# Design review: a minibinder against the ribosome maturation factor RimM

The target is the ribosome maturation factor RimM from a member of the Calditrichota, and the sequence used may be only one domain of it. RimM proteins help the small ribosomal subunit mature.

Target sequence: MPAVFVIGQIVKPQGIHGEVKVKIISSFPERFRELKSVFVGESHASYRVEKARVNGTFAFLKFKGVDDRNQAELLRNCYLYVTERELMPLPDEDAFYLHQIVGLNVFDQTGTPLGTIVNVENYPGNDLFVLEDTGGRQYLIPAIKQFVKNVDIANRTMTIDVVDGLLD

The binder is a minibinder of 87 residues, and the working design at the outset is this one.

Starting design: MKKIKATIYYYRLKGKKVELISKIEFEISESEYNSLDSLVKKVFEVLEKNGLSTNVEMLIHKLPGGEIDVFVFANDGPFPFFLIRRR

Structure prediction before any mutation:
């Protein structure tokens, strides 16, 4: 199932050569400096980013094919979306940010769907993943390899070993 | 008139701990479901109505059954990473 991240909103044209001023909606504003493309507005049209500047809570973007103020004006108030979020490097392959974990579809080892991860609770020793089933009941899954057999961020899945007592 | 269920899960940092502050269920129209800009605008309106900060990131998940989950992260600083430990 596709997930989208909202990263900004175009607030106005900037200048006369097609730049747009973007209010940044991201905890990682520097992502805009390396942004190659982005989906814009209702049409979800993909735009190539030719130039990007970041200044405080604003970014200034030049899209390929948006070359004057009139064309830029058509994009006013459009939200900007990406289908993947750029992440800071993590210390190892078993480390995950909250946004990678929430929304994962959870299955047992036979492929039976169990629900969705909706939170992570921090505890000394190990964290607990909060699994919510379709009935809204929540279960606490220890974040250890004994129980969590696989995490596939690209496919948005988690596989757990359902042992006696884990989901009661 | 067909209504679509949407749920906001709103997270903040308290110190270095992640806290789920609010789970808000609401309904959206088919037009809001089919327009991400309209959906995002609606989410901000719901946050404001509930007295929640709109200085946030959000992740929108459209579920197979036609419902929507929205994971909202207040901009309190970098959220911690989590390890899946060996033991």
């Amino acid at each position: 199932m596709p997930a989208v991240f909202v990263i900004g909103q175009i607030v106005k044209p900037q200048g006369i050569h097609g730049e747009v001023k973007v209010k940044i909606i991201s905890s990682f504003p520097e992502r805009f400096r390396e942004l190659k493309s982005v989906f814009v507005g209702e049409s979800h049209a993909s735009y190539r980013v030719e130039k990007a500047r970041v200044n405080g809570t604003f970014a200034f973007l030049k899209f390929k094919g948006v070359d004057d103020r009139n064309q830029a004006e058509l994009l006013r108030n459009c939200y900007l979306y990406v289908t993947e979020r750029e992440l800071m490097p993590l210390p190892d392959e078993d480390a995950f940010y909250l946004h990678q974990i929430v929304g994962l579809n959870v299955f047992d080892q036979t492929g039976t769907p169990l629900g969705t991860i909706v939170n992570v609770e921090n505890y000394p020793g190990n964290d607990l993943f909060v699994l919510e089933d379709t009935g809204g009941r929540q279960y606490l899954i220890p974040a250890i390899k004994q129980f969590v057999k696989n995490v596939d961020i690209a496919n948005r899945t988690m596989t757990i070993d359902v042992v006696d007592g884990l989901l009661d | 008139m067909k209504k679509i269920k949407a749920t906001i899960y709103y997270y903040r940092l308290k110190g270095k701990k992640v806290e789920l502050i609010s789970k808000i269920e609401f309904e959206i129209s088919e037009s809001e479901y089919n327009s991400l800009d309209s959906l995002v605008k609606k989410v901000f309106e719901v946050l404001e109505k509930n007295g929640l900060s709109t200085n946030v990131e959000m992740l929108i998940h459209k579920l197979p059954g036609g419902e929507i989950d929205v994971f909202v992260f207040a901009n309190d600083g970098p959220f911690p990473f989590f390890l899946i430990r060996r033991r």

The site is broad and mixed. On the target, strand residues V4, F5 and V6 lie near the serine loop S26–S27 and the tyrosines Y79 and Y81. Further along come an acidic and greasy loop from M88 to Y97, the helix residues L98 and H99, the strand V118–N122, and the segment from A143 to N150. The binder meets this surface with helix 2, its strands and a long C-terminal tail.

Nothing here is measured: the structures are modelled, and the effect of each mutation is inferred from how a structure-prediction model rates the interface. Each candidate is compared with the working design of the moment.

## 1. E57G

This candidate replaces the glutamate at binder position 57, on strand 3, with glycine. The mutation is predicted to destabilize the complex, so the working design stays as it is. E57 reaches the target's serine loop, where its side chain hydrogen-bonds to S27 and packs against S26, and it forms a salt bridge with target R85. For G57 the model gives no reliable placement. The likely reason is that glycine has no side chain to offer these polar and charged partners.

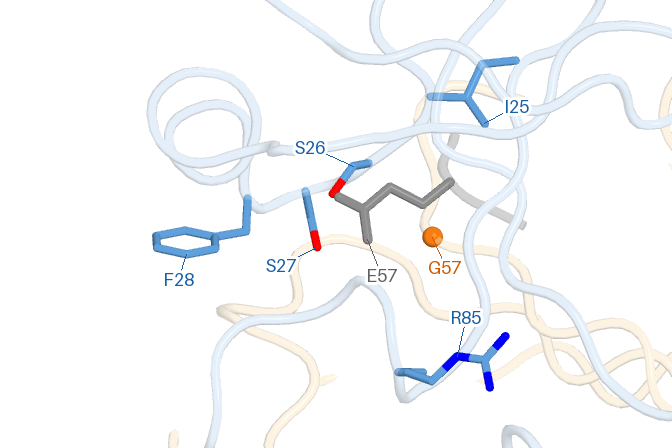
Close-up of E57G, with the old side chain gray, the new one orange and target residues I25, S26, S27, F28 and R85 blue. In every panel, a dashed line is a polar contact in that particular model; a bond that most other predictions lack is treated as absent in the text.

## 2. R85P

Here the arginine at position 85 of the binder's C-terminal tail becomes proline. The model sees little difference, and the mutation is not carried forward. R85 pairs through its backbone with target A143 and K145, and its side chain hydrogen-bonds to the backbone of G125. P85 keeps the pairing with K145 and packs on I144, while binder E57 picks up a salt bridge with target R31. The retained pairing and new contacts may offset what the arginine side chain gave.

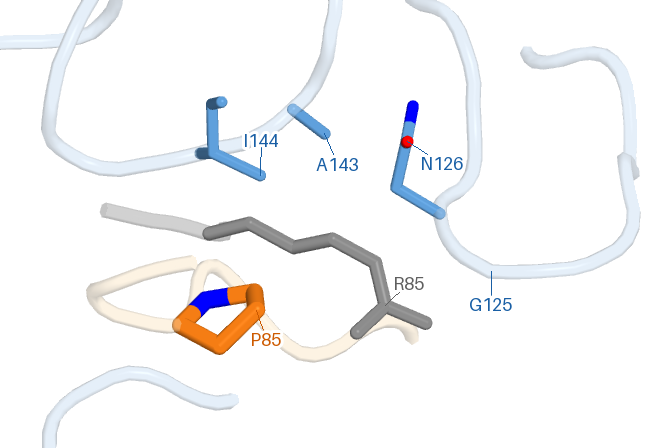
Close-up of R85P, with target residues G125, N126, A143 and I144.

## 3. I84Y

Next to that position in the tail, I84 becomes tyrosine. The complex is predicted to be more stable, and Y84 joins the working design. I84 pairs with the backbone of target D94 and packs on F96, F129, I144, K145 and V148. Y84 pairs with F96 instead and lies against L98 and V120, so the tail sits differently on the target. Binder F79 and F81 lose some greasy contacts in the process. Because the pairing and the side chain change together, the contacts don't show which of them accounts for the predicted gain.

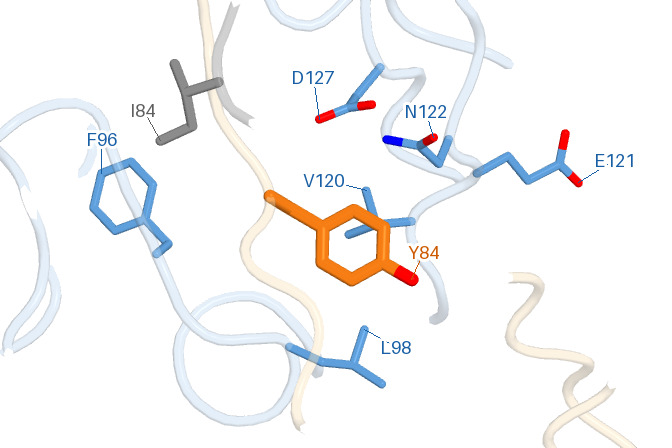
Close-up of I84Y, the old binder laid onto the new pose, with target residues F96, L98, V120, E121, N122 and D127.

## 4. R87S

The candidate changes R87, the last residue of the binder, to serine. By the model it is about as likely to bind as the working design, which is kept. R87 pairs through its backbone with target A143, and S87 does the same. The arginine side chain has no listed contact of its own to lose, which fits the flat result.

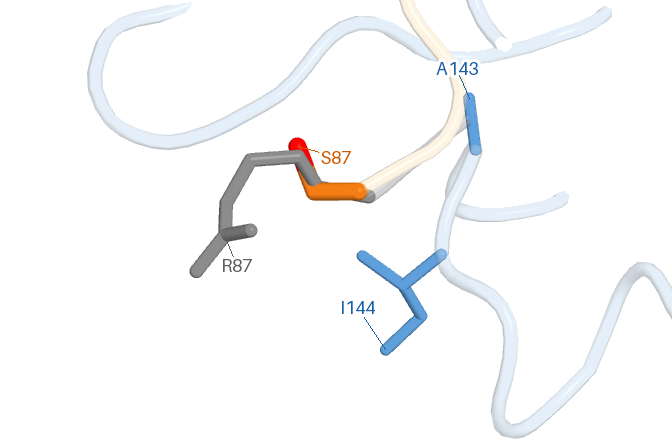
Close-up of R87S, with target residues A143 and I144.

## 5. Y84S

Position 84 is revisited, with tyrosine giving way to serine. The computed effect is close to neutral, and Y84 stays. S84 keeps the backbone pairing with target F96, gives up the packing on L98 and V120, and gains a hydrogen bond to D127. Nearby, binder F82 now pairs with the backbone of L98. A small polar side chain seems tolerable here while the pairing holds, perhaps because the new hydrogen bonds make up for the lost ring.

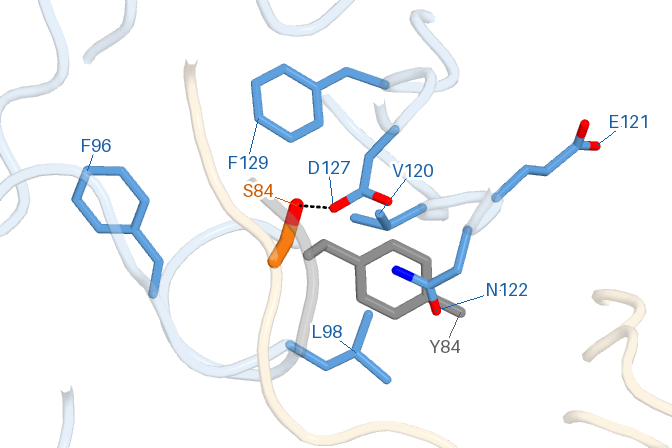
Close-up of Y84S, with target residues F96, L98, V120, E121, N122, D127 and F129.

## 6. K23V

On strand 2 of the binder, K23 becomes valine. The mutation is computed to be neither favorable nor unfavorable, and the lysine remains. K23 forms a salt bridge with target E132, while V23 has no lasting contact with the target. Valine carries no charge to answer the glutamate, so the bridge is gone, yet the prediction hardly moves. The bridge probably adds little to the modelled interface.

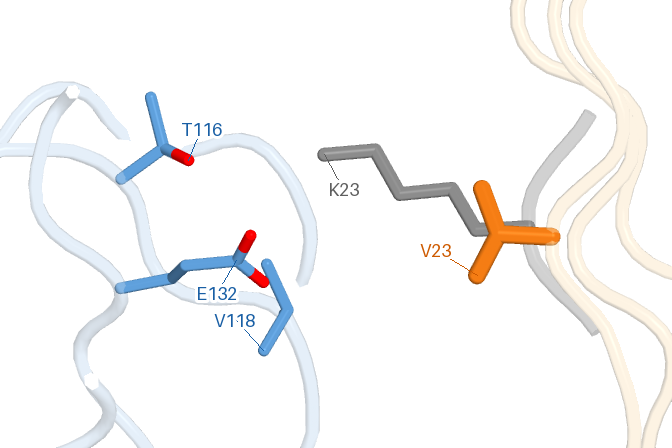
Close-up of K23V, with target residues T116, V118 and E132.

## 7. D37S

This mutation swaps the aspartate at position 37, on helix 2, for serine. The candidate is predicted to be level with the working design, so D37 is kept. The D37 side chain hydrogen-bonds to target Y81 and to the backbone of Y79, and the residue packs on G41, E42 and Y79. S37 still packs on Y79 but turns its hydrogen bonds to E42. Binder L36 shifts the same way, losing its backbone bond to Y81 and its contact with H44. Serine is also polar, which may be why the exchange costs so little.

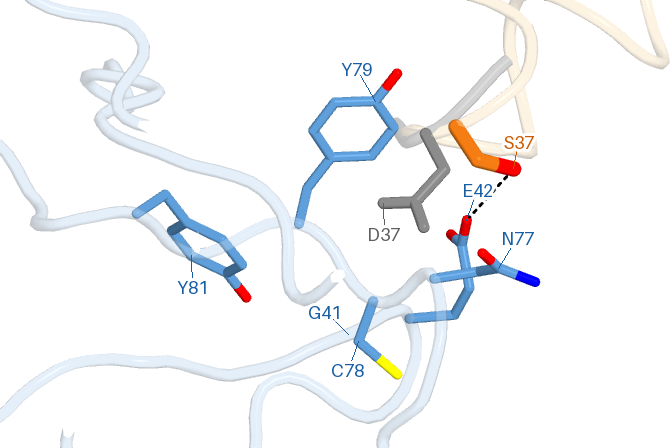
Close-up of D37S, with target residues G41, E42, N77, C78, Y79 and Y81.

## 8. L59H

L59, in the middle of binder strand 3, becomes histidine. The model predicts a severe loss of stability, and the mutation is dropped. L59 packs on target A3, V4, F5 and H99, a largely greasy patch. H59 cannot be placed with any confidence. A polar ring is probably a poor replacement for an aliphatic side chain among such neighbors.

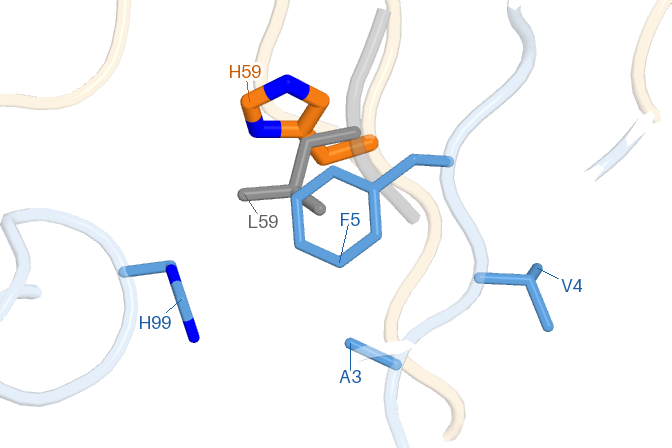
Close-up of L59H, with target residues A3, V4, F5 and H99.

## 9. F71Q

On strand 4, F71 is replaced by glutamine. This candidate is more likely to bind, by the model, and Q71 enters the working design. F71 packs on target H99 and V102. The Q71 side chain instead hydrogen-bonds to the backbone of both residues. Around it, binder V18 now packs on L98 and V102, while Y11 trades L98 for V102 and loses its bond to the backbone of V118. The gain plausibly comes from glutamine's ability to satisfy polar backbone groups that phenylalanine cannot.

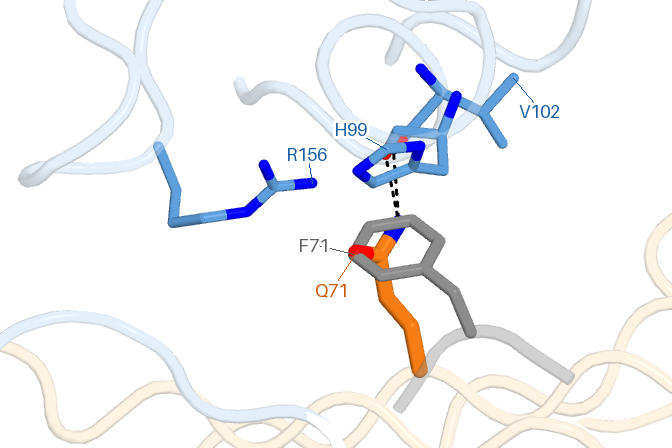
Close-up of F71Q, with target residues H99, V102 and R156.

## 10. R85K

Position 85 returns, now as a change from arginine to lysine. The mutation is computed to be unfavorable, and R85 is retained. In the current working design, R85 forms a salt bridge with target D92 and packs on A95. K85 keeps the bridge but loses the packing, although binder E57 gains a hydrogen bond to the backbone of F28. Charge alone therefore doesn't seem to be enough, and arginine's larger head group may suit this spot better.

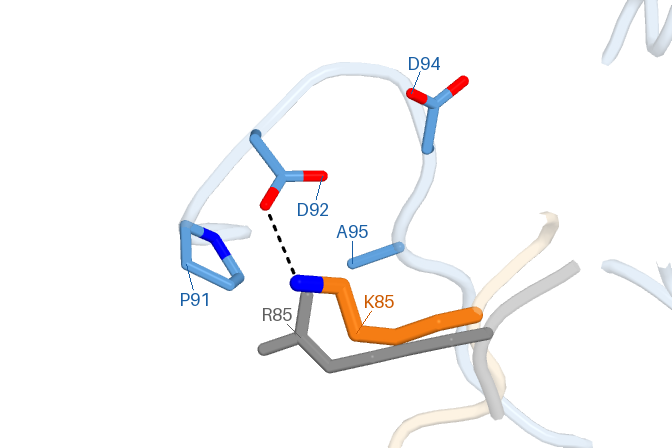
Close-up of R85K, with target residues P91, D92, D94 and A95.

## 11. Y84F

The candidate turns Y84 into phenylalanine, which removes only the hydroxyl. The prediction barely changes, and the tyrosine stays. Y84 pairs with the backbone of target F96 and packs on L98, V120, N122 and D127. F84 keeps all of this except the contact with N122. The aromatic ring is preserved, so a near-neutral result is unsurprising, and the hydroxyl appears to matter little.

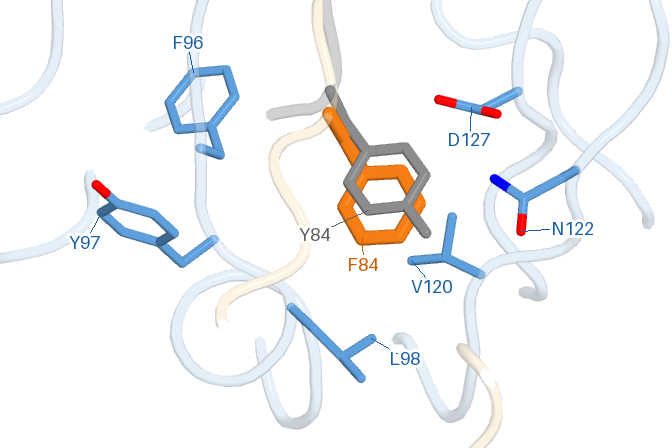
Close-up of Y84F, with target residues F96, Y97, L98, V120, N122 and D127.

## 12. D37G

At helix position 37, aspartate now gives way to glycine. The complex is predicted to be strongly destabilized, and D37 stays in place. The aspartate's hydrogen bonds to Y81 and the backbone of Y79 vanish, as does its packing on G41, E42 and Y79. Only a bond from G37's own backbone to target E42 remains. S37 keeps a polar side chain and holds level, whereas G37 has none, so a side chain able to hydrogen-bond is probably what this position needs.

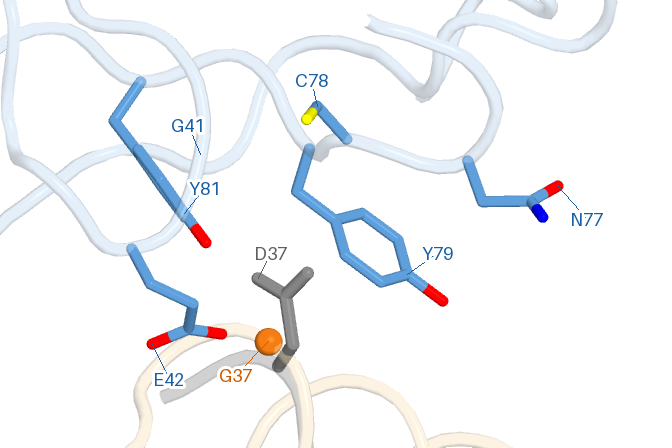
Close-up of D37G, with target residues G41, E42, N77, C78, Y79 and Y81.

## 13. Y84P

Tail position 84 is tested again, this time with proline for tyrosine. It is much less likely to bind, by the model, and is set aside. P84 loses the backbone pairing with target F96 and the packing on L98, V120, N122 and D127, keeping only slight contact with D94 and A95. Binder R85 also loses its salt bridge with D92, though R86 gains one. Proline lacks the backbone N–H that other residues have, which probably spoils the pairing that Y84, F84 and S84 all share.

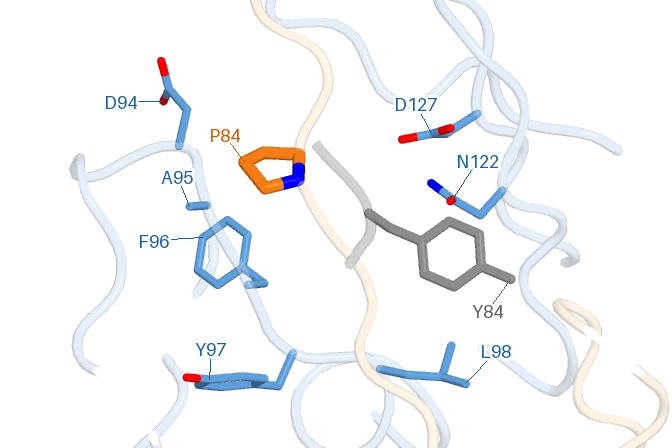
Close-up of Y84P, with target residues D94, A95, F96, Y97, L98, N122 and D127.

## 14. V18P

V18, on binder strand 2, becomes proline. The mutation is predicted to weaken the complex, and the valine is kept. V18 packs on target L98 and V102, and its backbone hydrogen-bonds to N119. P18 retains only the contact with L98. Some neighbors compensate, with Y9 reaching V102 and L20 reaching V118. The missing backbone N–H is again a likely reason for the loss.

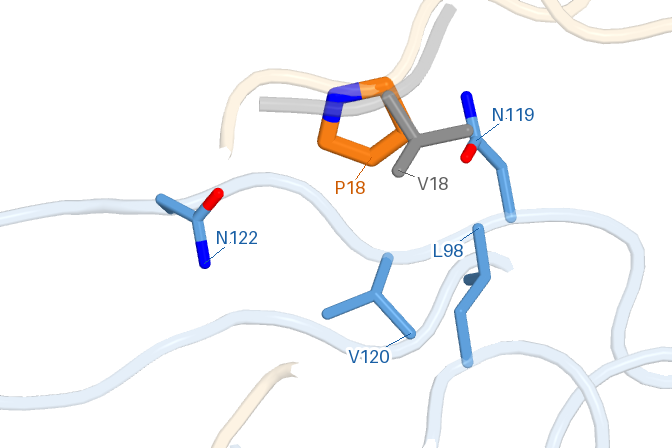
Close-up of V18P, the old binder laid onto the new pose, with target residues L98, N119, V120 and N122.

## 15. E57S

Back on strand 3, E57 becomes serine. The model predicts a large gain in stability, and S57 is carried into the working design. By now E57 hydrogen-bonds to target S26 and S27 and packs on S26. S57 holds on to S27, through both its side chain and its backbone. Binder N75 also packs on S27, and L59 reaches E84. A short, uncharged polar side chain seems to suit a serine loop, but the contacts don't explain why the gain is so large.

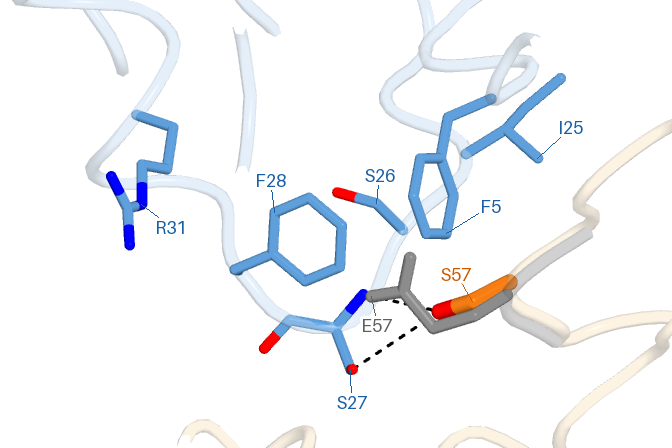
Close-up of E57S, with target residues F5, I25, S26, S27, F28 and R31.

## 16. F44I

This candidate exchanges F44, on helix 2, for isoleucine. The mutation is computed to be highly unfavorable, so the phenylalanine remains. F44 packs on target I25 and Y79, and I44 reaches only Y79. Elsewhere, L59 loses E84, N75 loses S27 and Y84 loses I101. Isoleucine is greasy too, so the loss of size and aromaticity is the more likely problem.

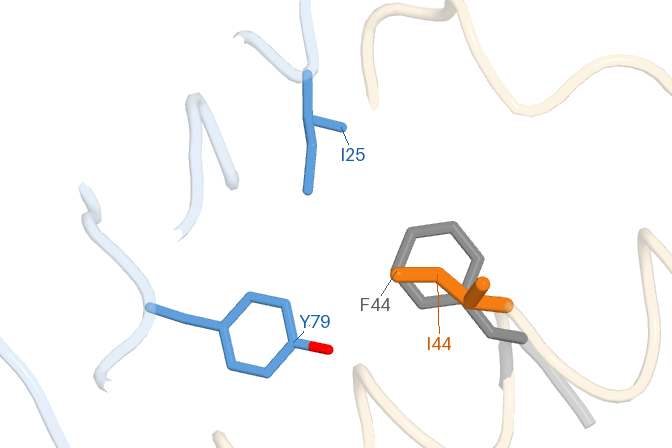
Close-up of F44I, with target residues I25 and Y79.

## 17. R85S

Finally, R85 in the tail becomes serine. The model expects a much weaker complex, and the arginine stays. R85 forms a salt bridge with target D92, whereas S85 makes only marginal contact with D94 and A143. Binder F44 also loses Y79, N75 loses S27 and F81 loses M88. Serine has no charge to pair with the aspartate, which probably accounts for part of the drop.

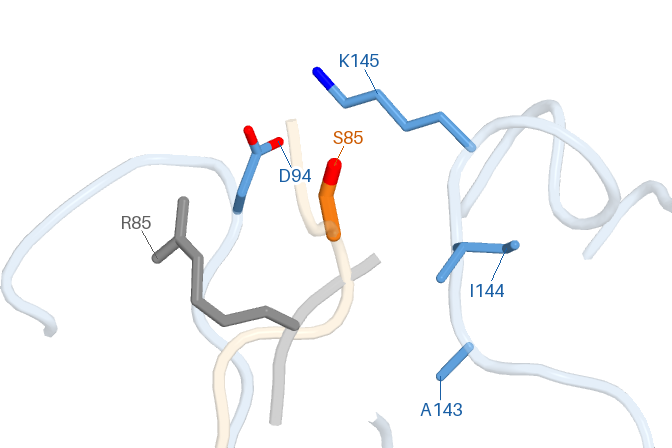
Close-up of R85S, the old binder laid onto the new pose, with target residues D94, A143, I144 and K145.

## The final design

The best design overall is the working design after E57S, which carries I84Y, F71Q and E57S. It is predicted to form a far more stable complex than the starting design, with a confidently modelled interface.

Final design: MKKIKATIYYYRLKGKKVELISKIEFEISESEYNSLDSLVKKVFEVLEKNGLSTNVSMLIHKLPGGEIDVQVFANDGPFPFFLYRRR

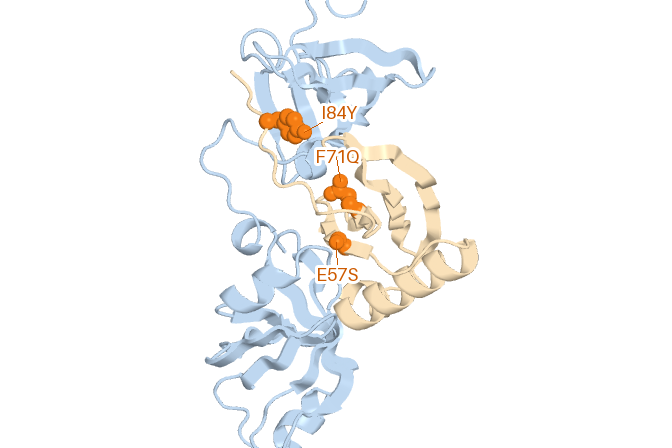
The whole final complex, with the target pale blue, the binder pale orange and the side chains that differ from the start shown as orange spheres.

## What this target wants from a binder

The predictions favor a small polar side chain at position 57, facing the target's serine loop: serine does best, glutamate is weaker and glycine is weaker still. Position 37 wants a side chain that can hydrogen-bond near E42, Y79 and Y81. Aspartate and serine serve about equally, and glycine should be avoided.

Two greasy positions look demanding. Leucine at 59 suits the patch around A3, V4 and F5, where histidine fares badly, and phenylalanine at 44 is strongly preferred to isoleucine against I25 and Y79. At 71, beside H99 and V102, glutamine is favored over phenylalanine, so a greasier side chain is not always the better one.

In the tail, position 84 appears to depend on backbone pairing with F96. Tyrosine, phenylalanine and serine all keep it and are predicted to be similar, while proline loses it and does badly. Arginine at 85 is the best supported choice opposite D92, ahead of lysine and well ahead of serine. Proline there looks neutral, but only in the starting design, before the tail shifted, so that result may not carry over. Proline is also unfavorable at 18, where the backbone bonds to N119.

Positions 23 and 87 look tolerant, at least to the single mutation tried at each, and may be the safer places to change for other reasons.